The binder covered a patch of a gammaproteobacterial CYTH domain-containing protein made up of an exposed strand edge, nearby loops and a helical stretch. Every structure and outcome here came from a prediction model, and real binding may differ.

Target sequence: MELERKYTFKNIPDTWSLNTALYRSINLEGKLPGFVPELDMDIQVFDYDNHLFEVIEPASKGYISFIPQTNGKVAVKQKWFEENTELRKETIHYDCELTDAEFEKKATELAQGQVKRMAPFRRKRFDVNFESLDTGNIFGVYFDICRNLDEPEKYAFSQCEVEYCRSRTMFDFQKVMEEYEVICAYVKDFLIQQGMEFEQDLFSKLDFARNTYLAQQQEGK

Starting design, a 94-residue minibinder: LVLEIEKKKDGRFVLRIYVKDDDDDDDDDLIPIAKIRFYYGFDLYDILEFIASTVKELLGIDLDVDEVYEEAKELFDNNDDDDDDVKIVLNFDN

The binder's third strand paired with target residues I43 to D47, and the following loop reached target F46, Y48 and Q69. Its first helix lay against target W16, T20, Y23, R24 and L28.

## Variant 1: F50Y and E57I

With F50Y and E57I, both in the first helix, the binder was expected to bind more tightly. Y50 gave up phenylalanine's contact with target V45, stayed against W16 and F126, and added a hydrogen bond to the W16 backbone. E57 had touched only target T20, whereas I57 also reached S17 and made a backbone hydrogen bond with R24. Either mutation could have helped, and both entered the running best.

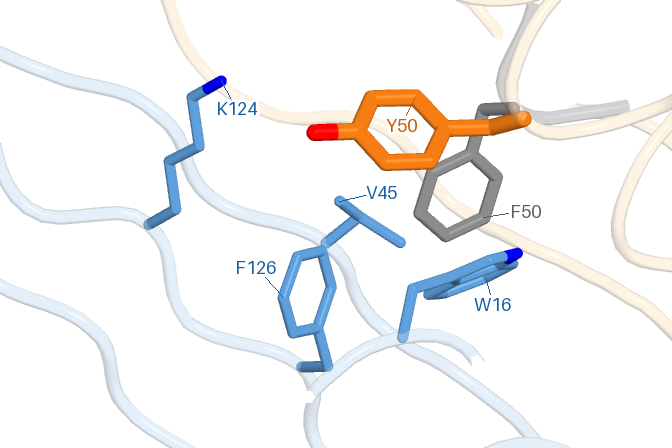
F50Y near target W16, V45, K124 and F126, with the old side chain gray, the new one orange and target residues blue. In every panel, a dashed line is a polar contact in that particular model; some don't hold up in repeat predictions, and the text doesn't count them.

## Variant 2: S53N and I57L

The predicted effect of S53N and I57L was to weaken binding. In the first helix, S53 had only grazed target W16 and S17, while N53 rested on W16. L57 still met target S17 and T20 but lost the R24 hydrogen bond, and binder Y50 lost its bond to W16. Those losses may have outweighed the added packing.

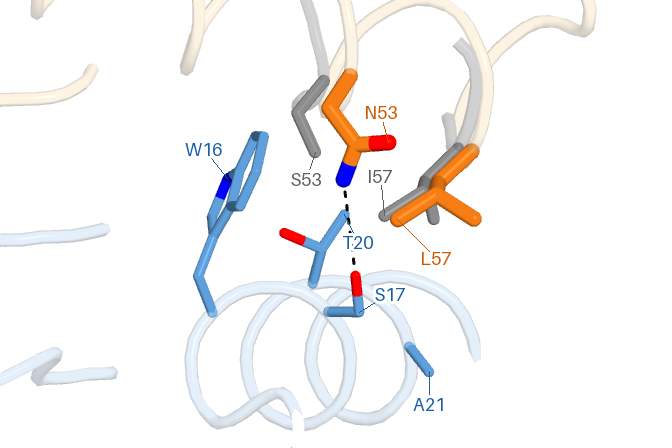
I57L and S53N beside target W16, S17, T20 and A21.

## Variant 3: K35R and I57S

Should K35R and I57S be adopted, the model indicated, the target would be held much more weakly. On the pairing strand, R35 formed a salt bridge with target D42 but lost lysine's bridge to D40. S57 replaced isoleucine's contacts with a hydrogen bond to target T20, and binder L58 left target L28. Reduced nonpolar cover on the target helix was one plausible cause.

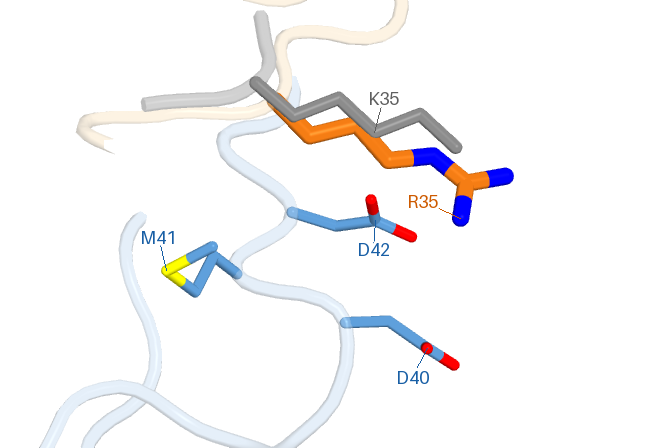
K35R beside target D40, M41 and D42.

## Variant 4: I33A and F42A

The model suggested that I33A and F42A left affinity far lower. On the strand, A33 scarcely reached target Y23, and the backbone hydrogen bonds to Y23 and N27 disappeared. In the loop, F42 had covered target V45, F46 and D47, but A42 met only D47. Binder D46 also came near target D47, pairing like charges. Trimming both side chains probably loosened both ends of the strand.

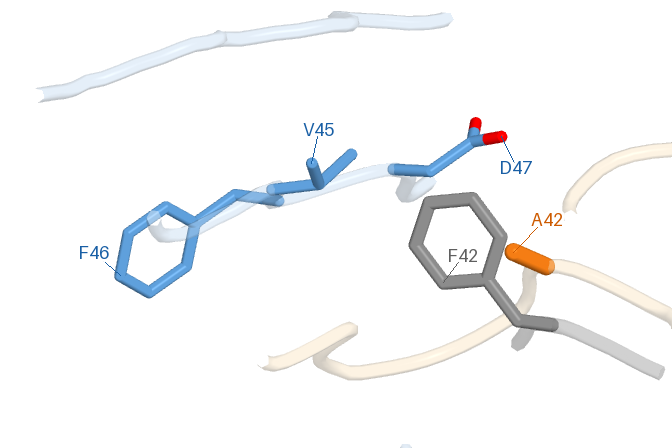
F42A next to target V45, F46 and D47.

## Variant 5: Y39M and L58A

With Y39M and L58A, the binder was expected to bind much less tightly. M39 preserved strand pairing and contact with target F46, but lost tyrosine's packing and hydrogen bond with Q44. In the helix, L58 had spanned target T20, Y23, R24 and L28, while alanine merely brushed R24. Either loss could have explained the drop.

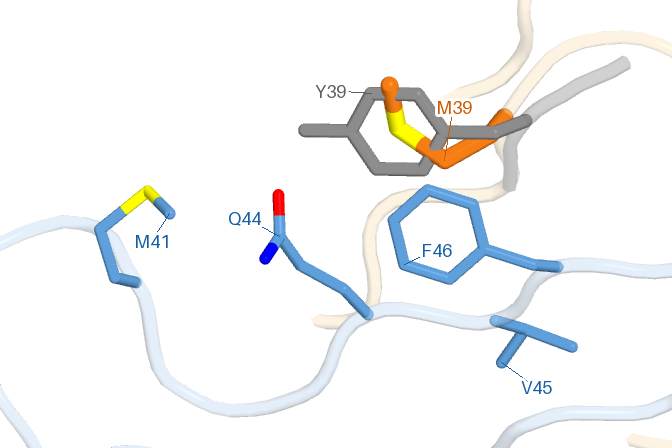
Y39M near target M41, Q44, V45 and F46.

## Variant 6: I36V and T54A

What I36V and T54A did to predicted binding was strengthen it. On the strand, V36 held onto target I43 but no longer touched W16. In the helix, A54 still lay against target W16, without threonine's hydrogen bond. These losses did not explain the gain, though smaller side chains may have accommodated the bulky tryptophan better. Both mutations joined the running best.

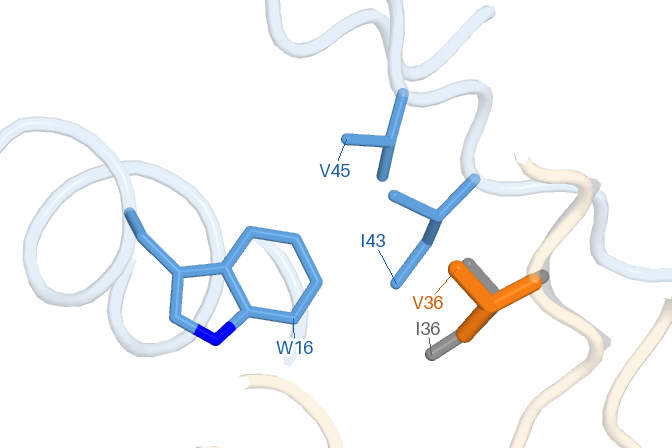
I36V near target W16, I43 and V45.

## Variant 7: V36P and Y50F

Were V36P and Y50F adopted, the target would be held far more weakly, by the model's estimate. No reliable bound arrangement emerged to compare with V36 on target I43 or Y50 on W16 and F126. Phenylalanine had been tolerated at the start, so proline was the likelier cause: it lacks a backbone NH and tends to distort strands.

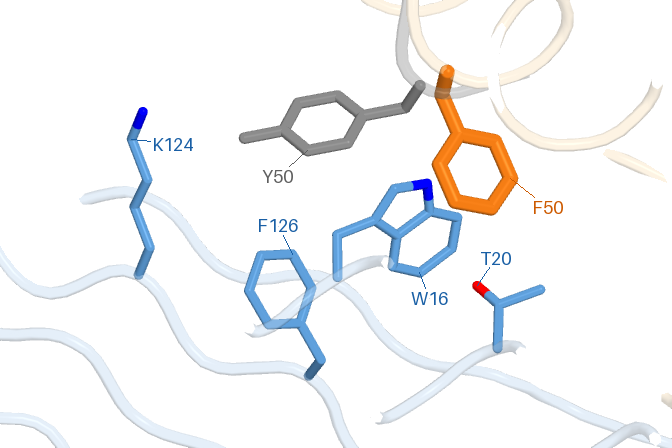
Y50F, with the variant laid onto the earlier design's pose, near target W16, T20, K124 and F126.

## Variant 8: Y39E and Y40F

The model put affinity lower with Y39E and Y40F. E39 lost tyrosine's contacts with target Q44, although binder R37 took them up. In the loop, F40 retained target Y48 but exchanged F46 and Q69 for T70, and binder G41 lost its backbone bond to target D47. Glutamate may also have been unwelcome along this already acidic edge.

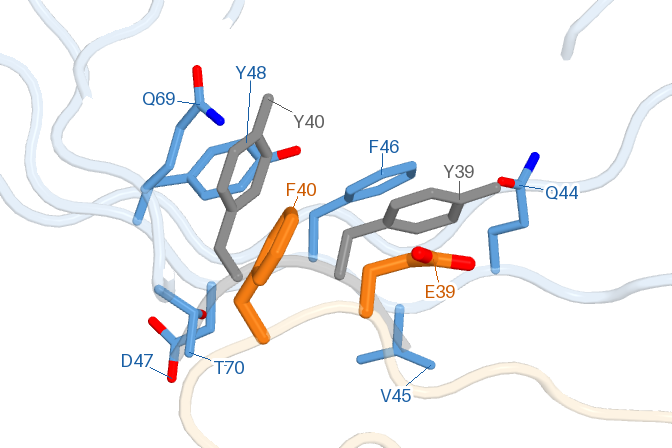
Y40F and Y39E among target Q44, V45, F46, D47, Y48, Q69 and T70.

## Variant 9: K35I and Y50W

Carrying K35I and Y50W, the binder was expected to bind less tightly. I35 maintained strand pairing but, being uncharged, gave up lysine's salt bridges to target D40 and D42. W50 kept the backbone hydrogen bond to target W16, while its larger ring met I43 instead of F126. The lost charge pairing and altered fit were both plausible costs.

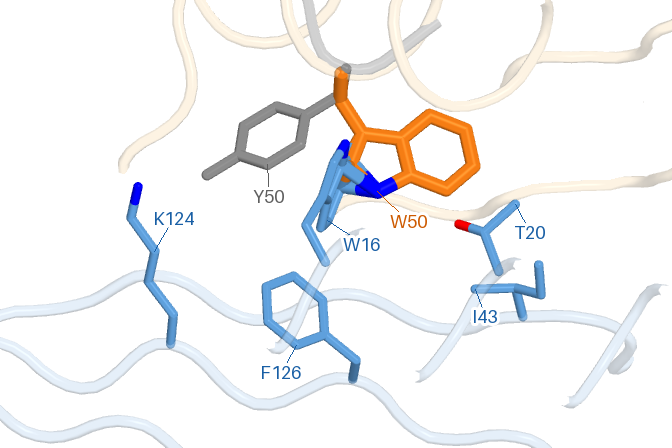
Y50W among target W16, T20, I43, K124 and F126.

## Variant 10: Y40F and Y50W

Together, Y40F and Y50W weakened predicted binding. This time F40 kept target F46, Y48 and Q69 and added I67, while W50 preserved tyrosine's contacts with target W16 and F126. Binder S53 even gained a hydrogen bond to W16, so the contacts did not account for the decline.

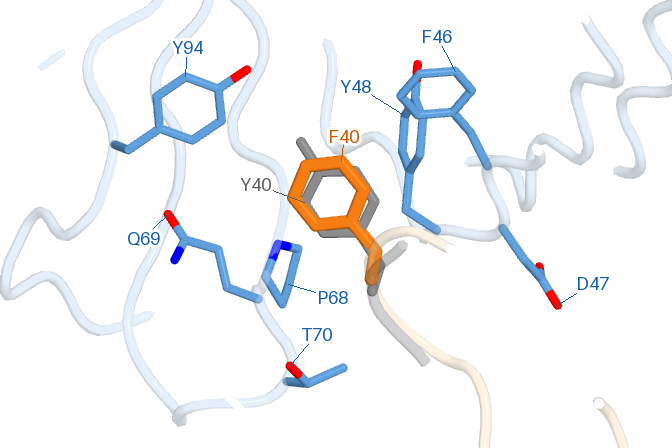
Y40F with target F46, D47, Y48, P68, Q69, T70 and Y94.

## Variant 11: A34D and A54M

Should A34D and A54M be adopted, the predicted hold on the target would be far weaker. The two alanines had sat against target Y23 and W16 respectively, and the model could not place the variant with confidence. Burying a charge beside one ring or crowding the other with methionine could have disrupted the fit.

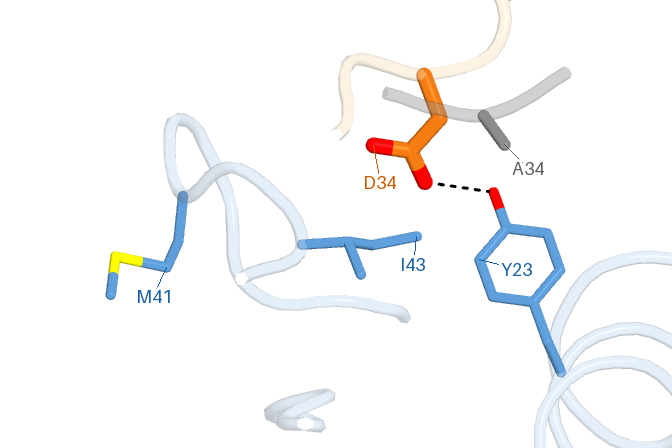
A34D near target Y23, M41 and I43.

## Variant 12: Y39V and I57Q

The model suggested that Y39V and I57Q left affinity much lower than before. V39 still paired with target V45 and touched F46, but no longer reached Q44. The polar Q57 kept target T20 and traded S17 for A21. The binder's loop also lost contacts with target Q69 and D47. Like the earlier replacements of Y39, valine forfeited Q44, which may have contributed.

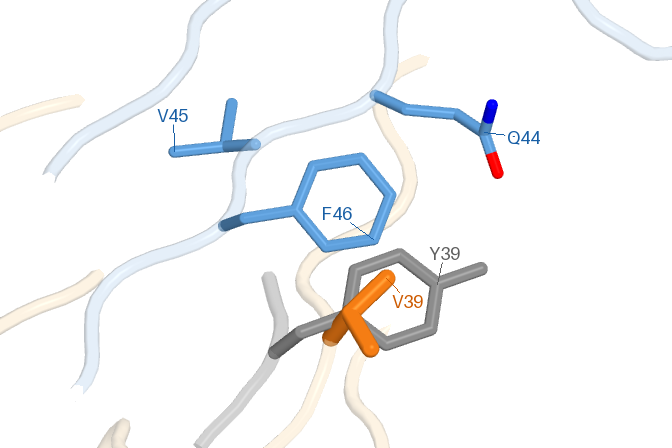
Y39V beside target Q44, V45 and F46.

## Variant 13: L15V and F42H

With L15V and F42H, the binder was expected to bind more tightly. Position 15, in the second strand, had no lasting target contact before or after. H42 stayed on target V45 and D47 but lost F46, as did binder Y40, and binder G41 lost its backbone bond to D47. The contacts offered no explanation, though histidine's polarity might suit the neighbouring aspartate. Both mutations were carried into the running best.

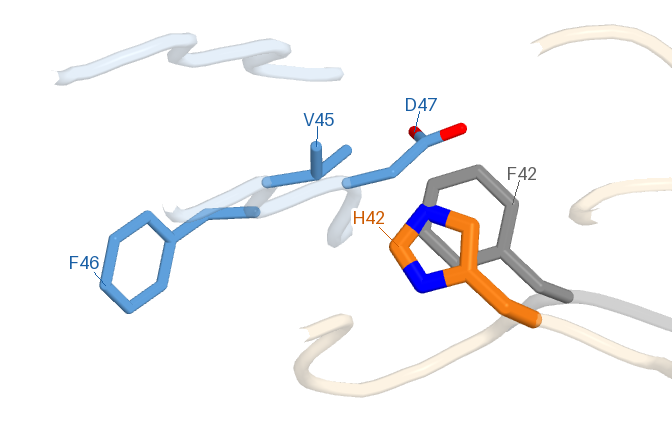
F42H next to target V45, F46 and D47.

## Variant 14: K35R and Y50E

The computed effect of K35R and Y50E was to weaken binding greatly. R35 kept the salt bridge to target D42, but its bridge to D40 became a hydrogen bond to that residue's backbone. E50 hydrogen bonded to target W16 and gained a salt bridge with K124, yet lost F126. A charge in this aromatic pocket probably repaid little of the lost ring packing.

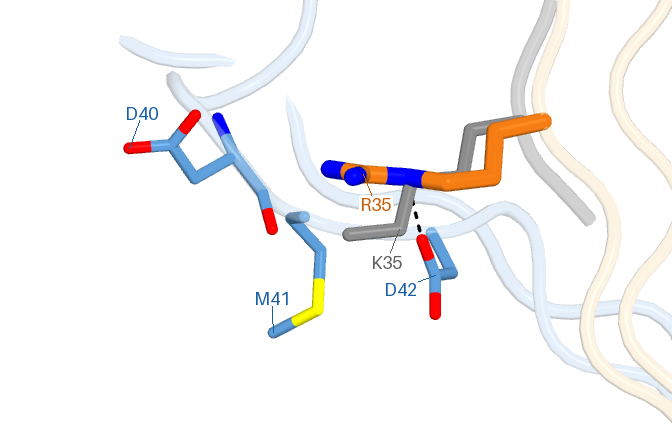
K35R alongside target D40, M41 and D42.

## Variant 15: S53V and V68A

Were S53V and V68A adopted, the target would be held about equally tightly, according to the model. V53 rested on target W16, which serine had only skimmed, and binder Y40 gained target F46 and I67. Position 68, in the second helix, had no persistent target contact either way. The extra packing brought no evident benefit, and the running best stayed unchanged.

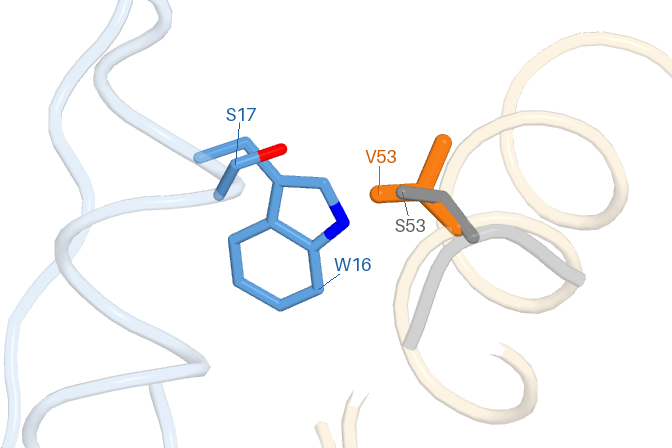
S53V beside target W16 and S17.

## Variant 16: H42F and N91Q

The model suggested that H42F and N91Q left affinity about where it was. F42 regained target F46, while binder K35 and R37 lost their salt bridges to target D42. Position 91, in the fourth strand, made no regular target contact with either residue. The near tie cast doubt on histidine as the source of the earlier gain, and neither mutation was kept.

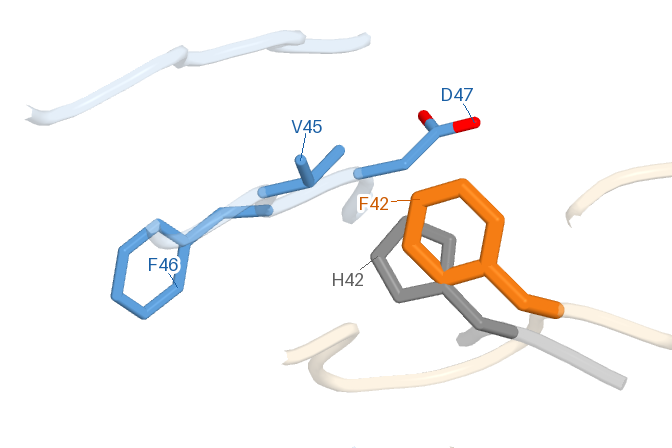
H42F next to target V45, F46 and D47.

## The overall best design

Variant 13 finished as the overall best, carrying L15V, I36V, F42H, F50Y, T54A and E57I. Its modelled interface was confident, and its predicted binding was far stronger than the starting design's.

Final sequence: LVLEIEKKKDGRFVVRIYVKDDDDDDDDDLIPIAKVRFYYGHDLYDILEYIASAVKILLGIDLDVDEVYEEAKELFDNNDDDDDDVKIVLNFDN

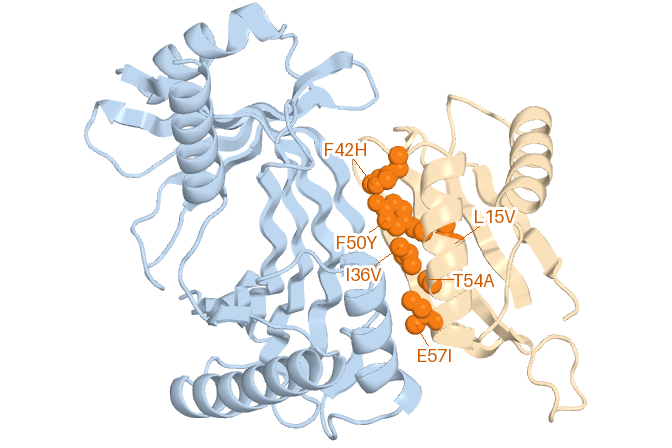
The whole final complex, with the target pale blue, the binder pale orange and side chains differing from the start as orange spheres.

## What the target wanted

Because mutations came in pairs, individual preferences remained inferences. The predictions favored an intact binder strand paired with target I43 and V45, with K35 facing the acidic D40 and D42, Y39 covering Q44 and F46, and Y40 reaching Y48 and Q69. Binder position 42 accepted either histidine or phenylalanine over target V45 and D47.

Around target W16, they favored tyrosine at binder position 50 and compact residues at 36 and 54. The rest of the target helix suited a small A34 against Y23 and the larger hydrophobic I57 and L58 across T20, R24 and L28. They argued against proline in the pairing strand, acidic residues at binder positions 34, 39 or 50, polar residues at 57, replacing K35, enlarging 50 or 54, and trimming 33, 42 or 58 to alanine.